# A nanobody against a methyltransferase DNA-binding domain

The starting design is a 118-residue nanobody that sits against a largely helical face of its target, a methylated-DNA-[protein]-cysteine S-methyltransferase DNA binding domain-containing protein from the Microgenomates group.

Target sequence: MTIEEKVFKLVLTIPKGRVTTYKEIARILKINPRRIGTILHKNTNPDIIPCHRVVKSDGSLANGYAFGGMKEQKRKLQEEGIILKKNKIDLSRFFFTFSGYDVA

Starting nanobody: EVQLVESGGRLVRTGGSLRLSCAASGSISSIFLRGWFRQAPGKEREVVALIEVDSGKAWHADFVKGRFTISRDNAKNTVYLQMNSLKPEDTAVYYCAAFMLRNFKFYWGQGTQVTVSS

Co-folded model of the target and the binder:
Amino acid sequence: MTIEEKVFKLVLTIPKGRVTTYKEIARILKINPRRIGTILHKNTNPDIIPCHRVVKSDGSLANGYAFGGMKEQKRKLQEEGIILKKNKIDLSRFFFTFSGYDVA
Amino acid sequence: EVQLVESGGRLVRTGGSLRLSCAASGSISSIFLRGWFRQAPGKEREVVALIEVDSGKAWHADFVKGRFTISRDNAKNTVYLQMNSLKPEDTAVYYCAAFMLRNFKFYWGQGTQVTVSS
Repeated sequence: MTIEEKVFKLVLTIPKGRVTTYKEIARILKINPRRIGTILHKNTNPDIIPCHRVVKSDGSLANGYAFGGMKEQKRKLQEEGIILKKNKIDLSRFFFTFSGYDVA
Repeated sequence: EVQLVESGGRLVRTGGSLRLSCAASGSISSIFLRGWFRQAPGKEREVVALIEVDSGKAWHADFVKGRFTISRDNAKNTVYLQMNSLKPEDTAVYYCAAFMLRNFKFYWGQGTQVTVSS
């Protein structure tokens, strides 16, 4: 599998109501976190591939969420029951750690 | 031009078992990931299980772990979902899926209805 395929496979496994970070995906795949953002922008299927569930490591939303920016990402996360305070997510409550999947 | 055909969905009692099948045909050489999604009435489609085409490595959503098992038969281009200990909340249309990153395309089957009665 290519790096891009691995990224989208991991994103597909993020459950509704939880988030992960660009840094966590990058750590698992052993690549530069900036590449994760570039790869996720290629997603043309946002209703199925939940890229909105990937946020910055401080819990803030990504500026470059491709499907309507920070406002649309916030809306999707709030519909899933995620609580944002001043546009930040409490990662201690909502952070998802990948487990039970092979990491290459 | 990938075609996916599900079969095996039916009415079963709580605690029962089913096995779903999904045969793939067409231009399938670039598919790297196959899986099962489900959609209950009034809910969004959600991922149930995934399997890597080449390695056979499987992933299962937490809400089905220990109850459902995805598997494959590469010779038949078929994936399966063994569903045990079924619950009423498992009632949904189950869709098999194939993902090809080249065009960011999910290919879907027609869906097969699974109904779990109490």

Nothing here has been assayed; every structure and every effect on binding is a model's prediction. Numbering runs sequentially along each chain, not by an antibody scheme, and residues belong to the binder unless marked as the target's.

CDR1 lies against target M1, E5 and K9. CDR2 forms salt bridges to target K9 and D102, while CDR3 and nearby framework residues cover the nonpolar target residues F8, L12, I48 and I49. Each variant is built on and compared with the template, meaning the best design so far.

## The charged residues of CDR2

K57 forms the salt bridge with target D102. Does K57S improve predicted recognition of the target?

Prediction: No, recognition is essentially unaffected, and the starting design remains the template. Serine only grazes target K9. W59 loses target Y101, while L50 gains target L12. The bridge appears dispensable, as ion pairs exposed to water often are.

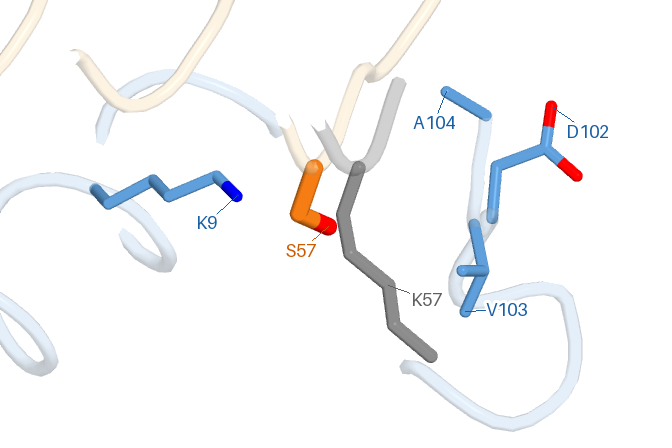
K57S near target K9, D102 and V103, with the old side chain gray, the new one orange and target residues blue. Dashes in these pictures mark polar contacts in a single prediction; a bond that most other predictions lack is treated as absent in the text.

E52 rests against target M1 and pairs its charge with target K9. Which way does modelled binding move with E52W?

Prediction: Sharply downward. Tryptophan still touches target K9 but cannot form a salt bridge. L33 loses target K9, and F106 trades target L12 for N45. Both the missing charge and the added bulk may contribute.

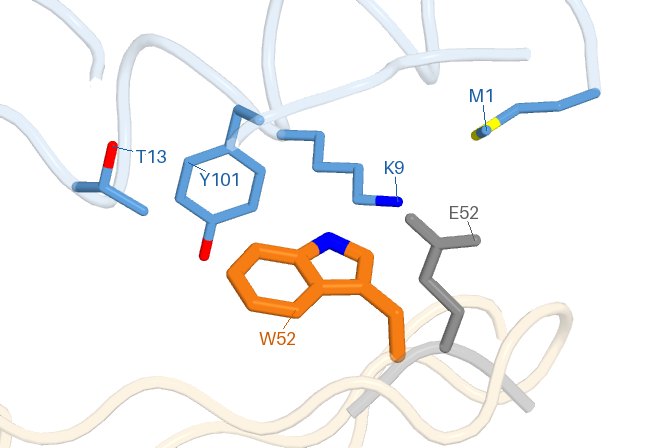
E52W beside target M1, K9, T13 and Y101.

## Contacts across the CDR loops

F32 touches target M1 and E5, and L33 touches target K9. F104 meets target F8, K42 and N43, and F106 meets target L12, I48 and I49. One colleague expects F32R/L33F/F104L/F106L to bind more poorly than the template, and another disagrees. What is your opinion?

Prediction: It is expected to bind more poorly. R32 keeps the old partners, F33 adds target M1, E5 and L12, and L104 makes a backbone hydrogen bond to target T44. L106 loses target L12, although F37 and L50 now reach it. That loss may matter, but no single substitution can be blamed.

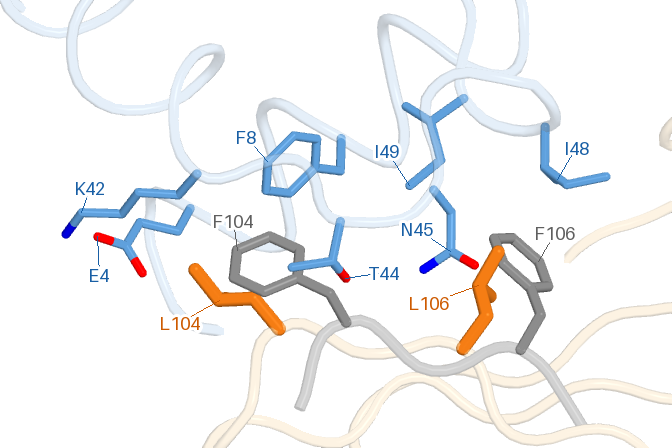
F104L and F106L among target F8, K42, T44, I48 and I49.

F99 lies on target I49, while F32, E52 and F104 center on target M1, K9 and F8. Does F32Y/E52L/F99M/F104L confer better predicted recognition?

Prediction: No, recognition stays about level, and the template is kept. The nanobody shifts, placing L52 on target L12, while M99 stays on target I49. New salt bridges join D54 to target K9 and D62 to target K16. D54 plausibly takes over the job of E52, so what matters may be that target K9 has an acidic partner.

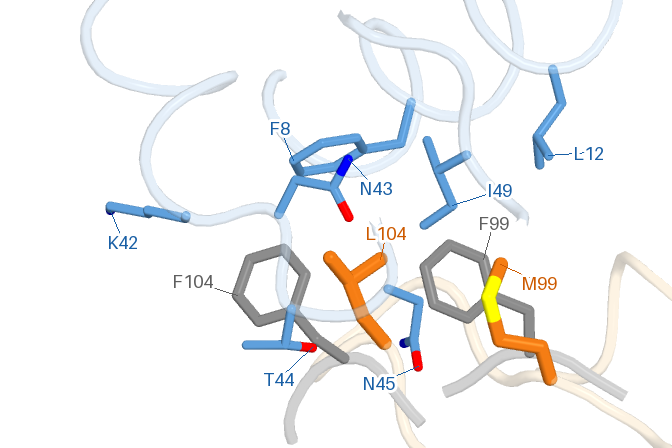
F104L and F99M near target F8, N43, N45 and I49.

In the template, E52 still touches target M1 and bridges to target K9. In which direction does computed binding go with E52H?

Prediction: Steeply down. Histidine keeps target M1 but loses K9, and W59 exchanges its contact with target Y101 for a hydrogen bond to target D102. Histidine is polar and smaller than tryptophan, which suggests that the missing negative charge is the shared problem.

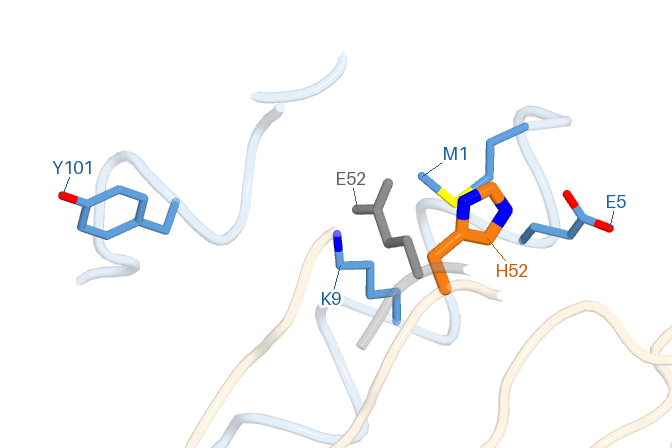
E52H with target M1, E5 and K9.

L33 leans on target K9. Is L33W predicted to bind more poorly than the template, as a colleague supposes, or at least as well?

Prediction: Far more poorly, and the model cannot place the variant reliably. With no dependable contacts to inspect, one can only suspect that the double ring is too large to sit against the target helix.

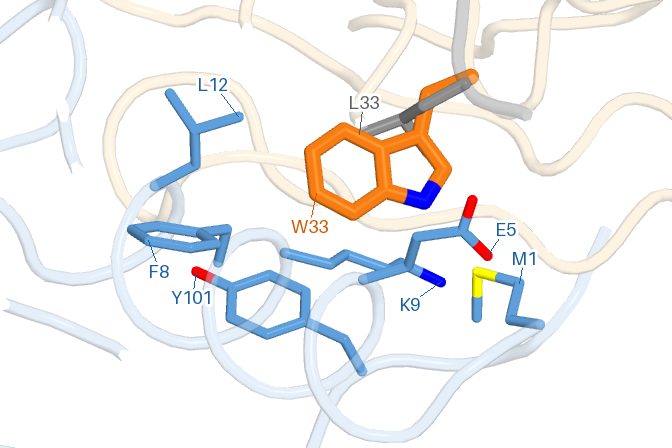
L33W near target E5, F8, K9 and L12.

F106 spans target L12, I48 and I49. Does F106W give improved recognition in the model?

Prediction: No, recognition worsens greatly, and no well-defined complex emerges. Tryptophan is also aromatic, so its greater size or different shape probably fits this nonpolar patch less well than a phenyl ring.

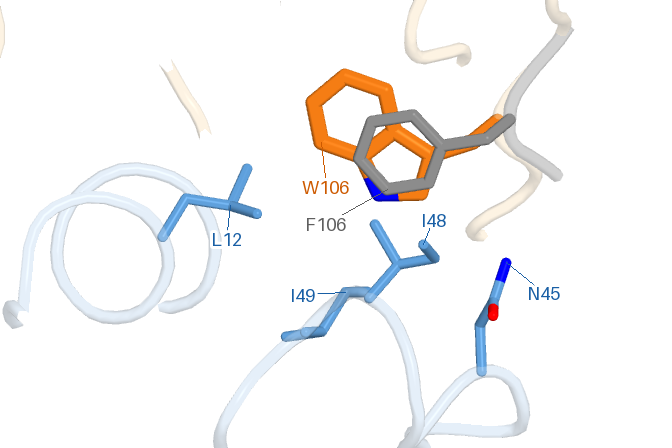
F106W laid onto the template's pose, with target L12, N45, I48 and I49.

E52 and K57 pair with target K9 and D102. F32 touches target M1 and E5, and F104 touches target F8, K42 and N43. Where does F32Y/E52Y/K57H/F104L take predicted binding?

Prediction: Far downward, leaving the nanobody's position uncertain. F32Y and F104L also appear in the combination that comes out level, so suspicion falls on the CDR2 substitutions, especially the loss of E52. This variant does not isolate the cause.

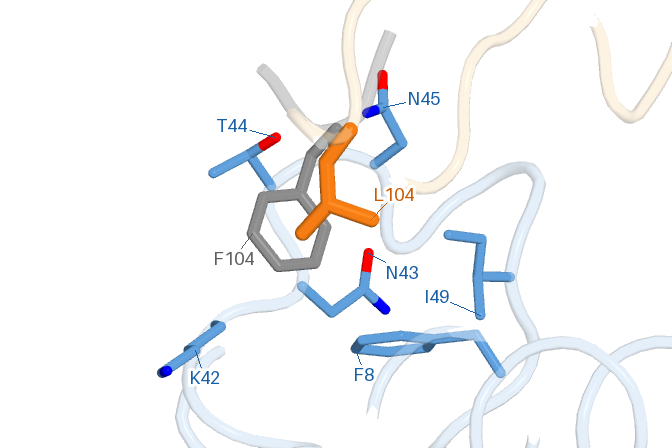
F104L beside target F8, K42, N43 and T44.

## Around target L12 and T13

W59 lies against target T13 and Y101. A colleague asks whether W59L should bind more poorly than the template, comparably or more strongly. What would you expect?

Prediction: Computed binding is weaker. Leucine keeps both partners and adds target K9, while L50 gains target L12 and F104 gains target I49. These contacts do not explain the decline; touching more residues need not mean fitting better.

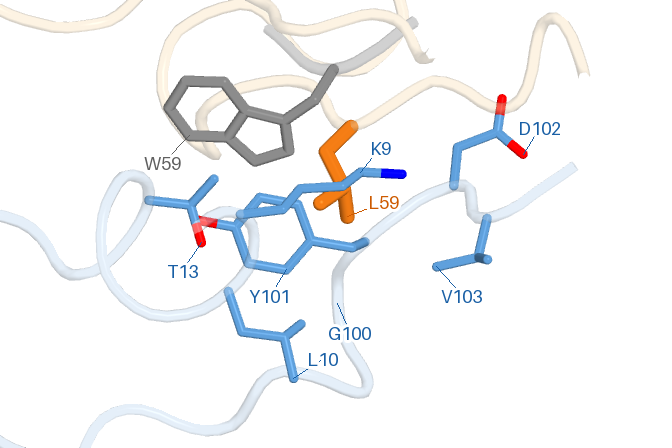
W59L with target K9, T13 and Y101.

L50 only brushes target L12, T13 and Y101. Does L50Y improve modelled recognition?

Prediction: No, recognition worsens. Tyrosine does reach target K9, L12 and T13, and it hydrogen-bonds to the backbone of target K9. Accommodating a larger, more polar side chain may cost more than these contacts return.

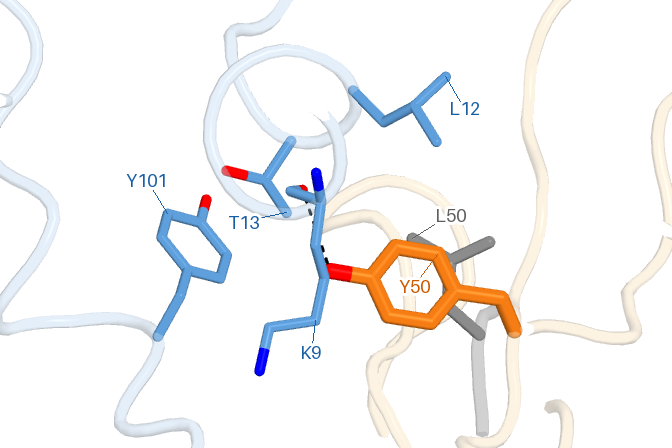
L50Y against target K9, L12 and T13.

## CDR3 and the target's nonpolar patch

K57 bridges to target D102, F99 touches target I49, and M100 has no consistent partner. F104 meets target F8, K42 and N43. Which way does predicted binding move with K57S/F99L/M100S/F104W?

Prediction: Upward, and this variant becomes the template. W104 keeps target F8 and K42 and adds a backbone hydrogen bond to target T44, while L50 settles onto target L12. S57 and L99 make only glancing contacts, and S100 makes no steady one. K57S alone is neutral, and W104 is a plausible contributor, but the gain belongs to the four substitutions together.

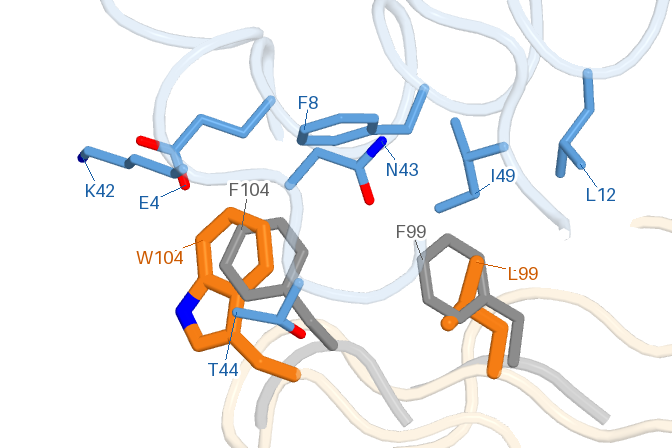
F104W and F99L among target F8, L12, K42, T44 and I49.

In this template, F106 contacts target L12, N45, I48 and I49. Colleagues disagree over whether F106L should bind more poorly. What is your prediction?

Prediction: Modelled binding does weaken. Leucine retains target N45, I48 and I49 but loses L12, and a new backbone hydrogen bond from N103 to target T44 does not make up the difference. The ring seems useful because it reaches both helix and loop.

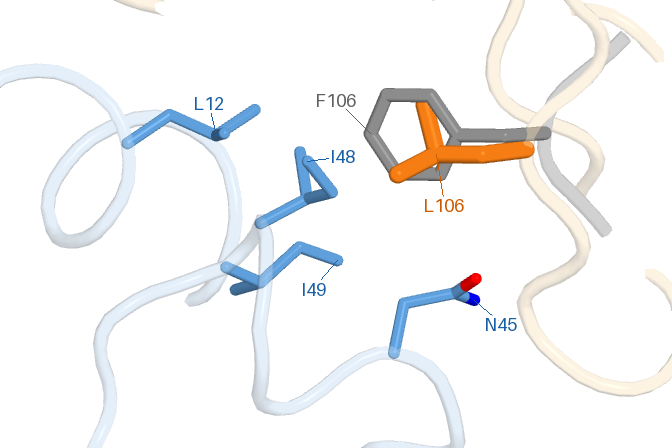
F106L with target L12, N45, I48 and I49.

F106M puts a flexible chain in place of the same ring, which stretches from target L12 to I48 and I49. Does it confer better predicted recognition?

Prediction: No, recognition declines. Methionine touches target N45 and I48, losing both L12 and I49. Taken with leucine and tryptophan, this suggests that the site selects for shape as well as hydrophobicity.

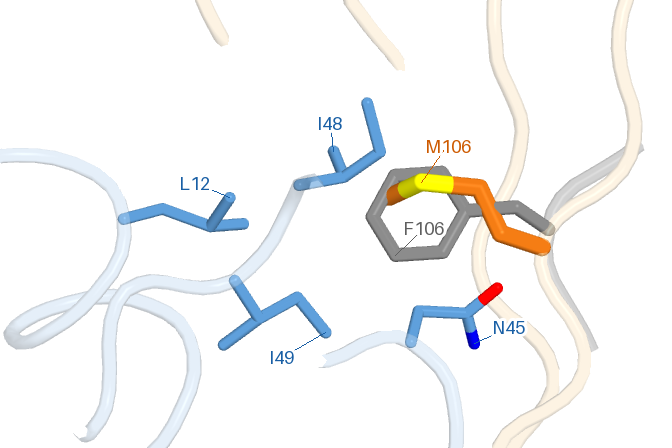
F106M with target L12, N45, I48 and I49.

## Along the target's N-terminal helix

F32 touches target M1 and E5, L33 target K9, and L50 target L12. L101 lies across target E4, E5 and F8. In which direction does F32I/L33R/L50F/L101Q send computed binding?

Prediction: Far downward, with no trustworthy arrangement of the complex. Arginine could repel target K9, and phenylalanine could crowd position 50 as tyrosine may, but neither effect can be separated from the other substitutions.

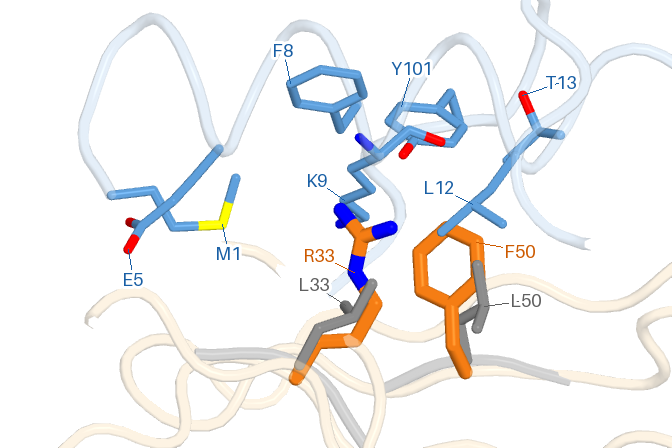
L33R and L50F laid onto the template's pose, near target E5, K9, L12 and T13.

E52 continues to touch target M1 and pair with target K9. Would you side with a colleague who expects E52I to bind more poorly, or with one who does not?

Prediction: Binding is expected to be much poorer, and the model settles on no clear placement. The similar leucine is tolerated in a combination where D54 reaches target K9. Isoleucine alone presumably removes the charge without that compensation.

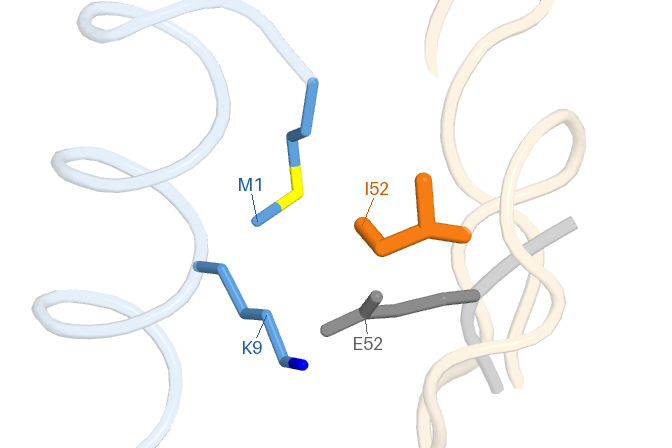
E52I beside target M1 and K9.

L101 contacts target E4, E5 and F8. Which way does modelled binding move with L101S?

Prediction: Upward, and the substitution is carried into the template. Serine gives up target E4 and F8 but hydrogen-bonds to target E5, which W104 now touches as well. A small hydroxyl donor probably suits this acidic spot better than leucine, which can shield carboxylates from water without offering them a hydrogen bond.

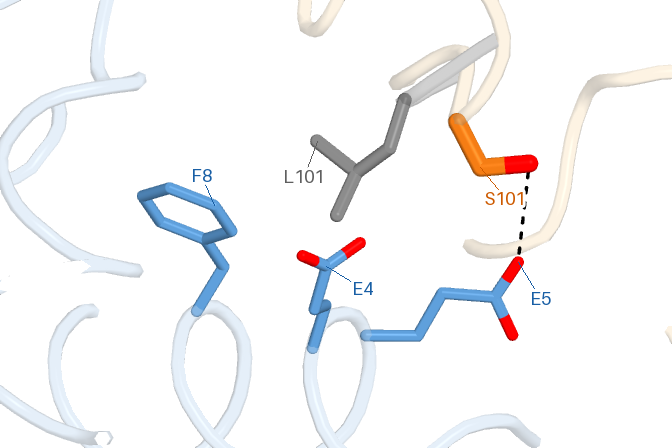
L101S next to target E4, E5 and F8.

L33 rests on target K9 and L50 on target L12, while S57 and N103 merely skim target K9 and T44, respectively. Does L33D/L50W/S57W/N103S improve predicted recognition?

Prediction: No, recognition is much worse, and the geometry is too uncertain to read. Aspartate might in principle pair with target K9, but losing leucine's packing or adding two bulky rings could outweigh that. The cause remains unresolved.

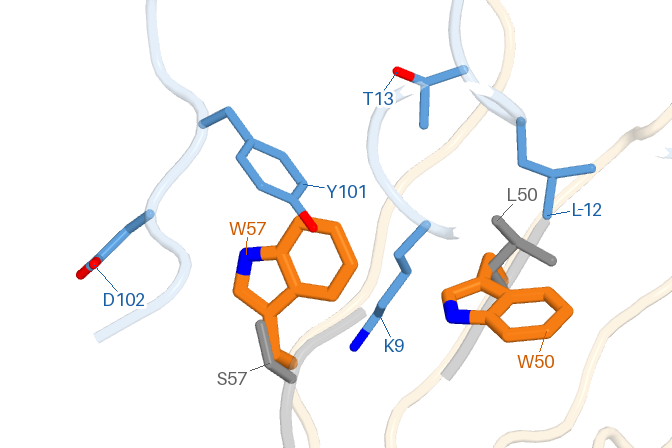
S57W and L50W near target K9, L12, T13, Y101 and D102.

E52F replaces the glutamate that contacts target M1 and bridges to target K9. A colleague wants your opinion: is predicted binding poorer than the template's, comparable or stronger?

Prediction: Much poorer. Phenylalanine touches target K9 but loses M1, and L33 also slips off target K9. As with tryptophan, contact with the lysine apparently cannot replace pairing with its charge.

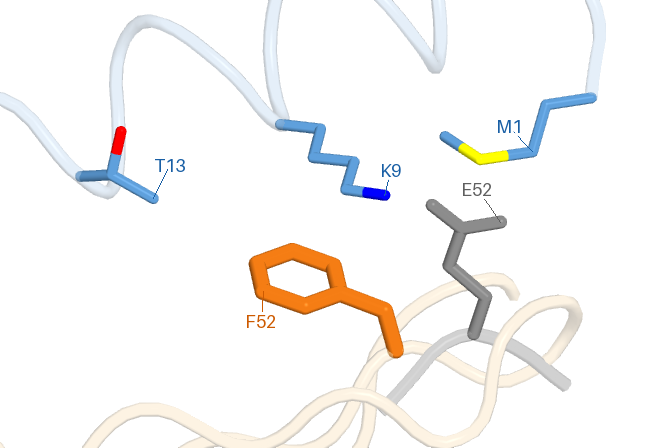
E52F with target M1, K9 and T13.

## The whole interface

The best design overall carries K57S/F99L/M100S/L101S/F104W and is predicted to bind far better than the starting nanobody, with a confidently modelled interface.

Final nanobody: EVQLVESGGRLVRTGGSLRLSCAASGSISSIFLRGWFRQAPGKEREVVALIEVDSGSAWHADFVKGRFTISRDNAKNTVYLQMNSLKPEDTAVYYCAALSSRNWKFYWGQGTQVTVSS

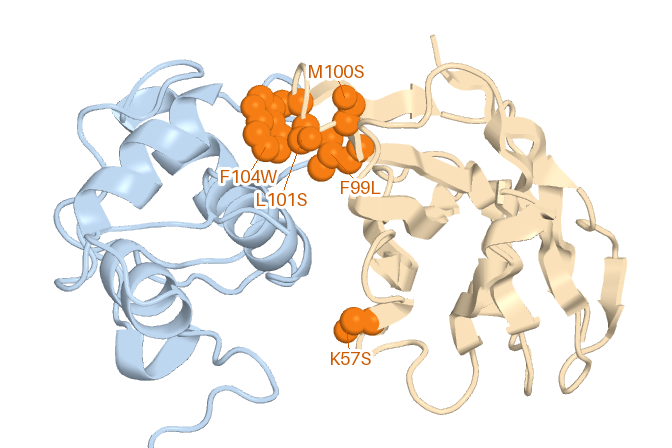
The final complex, with the target pale blue, the binder pale orange and side chains that differ from the start as orange spheres.

Along the target's first helix, the predictions favor polar partners for charged residues: E52 for a salt bridge to target K9, and the small S101 for a hydrogen bond to target E5. Around them, F32 covers target M1 and E5, L33 and L50 supply medium-sized nonpolar side chains against target K9 and L12, and W59 is preferred to leucine on target T13.

Across the nonpolar patch, they favor phenylalanine at 106, reaching from target L12 to I48 and I49, with framework F37, R45 and W108 gathered around target I48. W104 lays a broad ring against target F8 and K42, although its benefit is seen only together with S57, L99 and S100. A salt bridge to target D102 appears optional.

The predictions argue against leaving target K9 without an acidic partner, placing bulky rings at 33 or 50, and replacing F106 with either a larger ring or an aliphatic chain.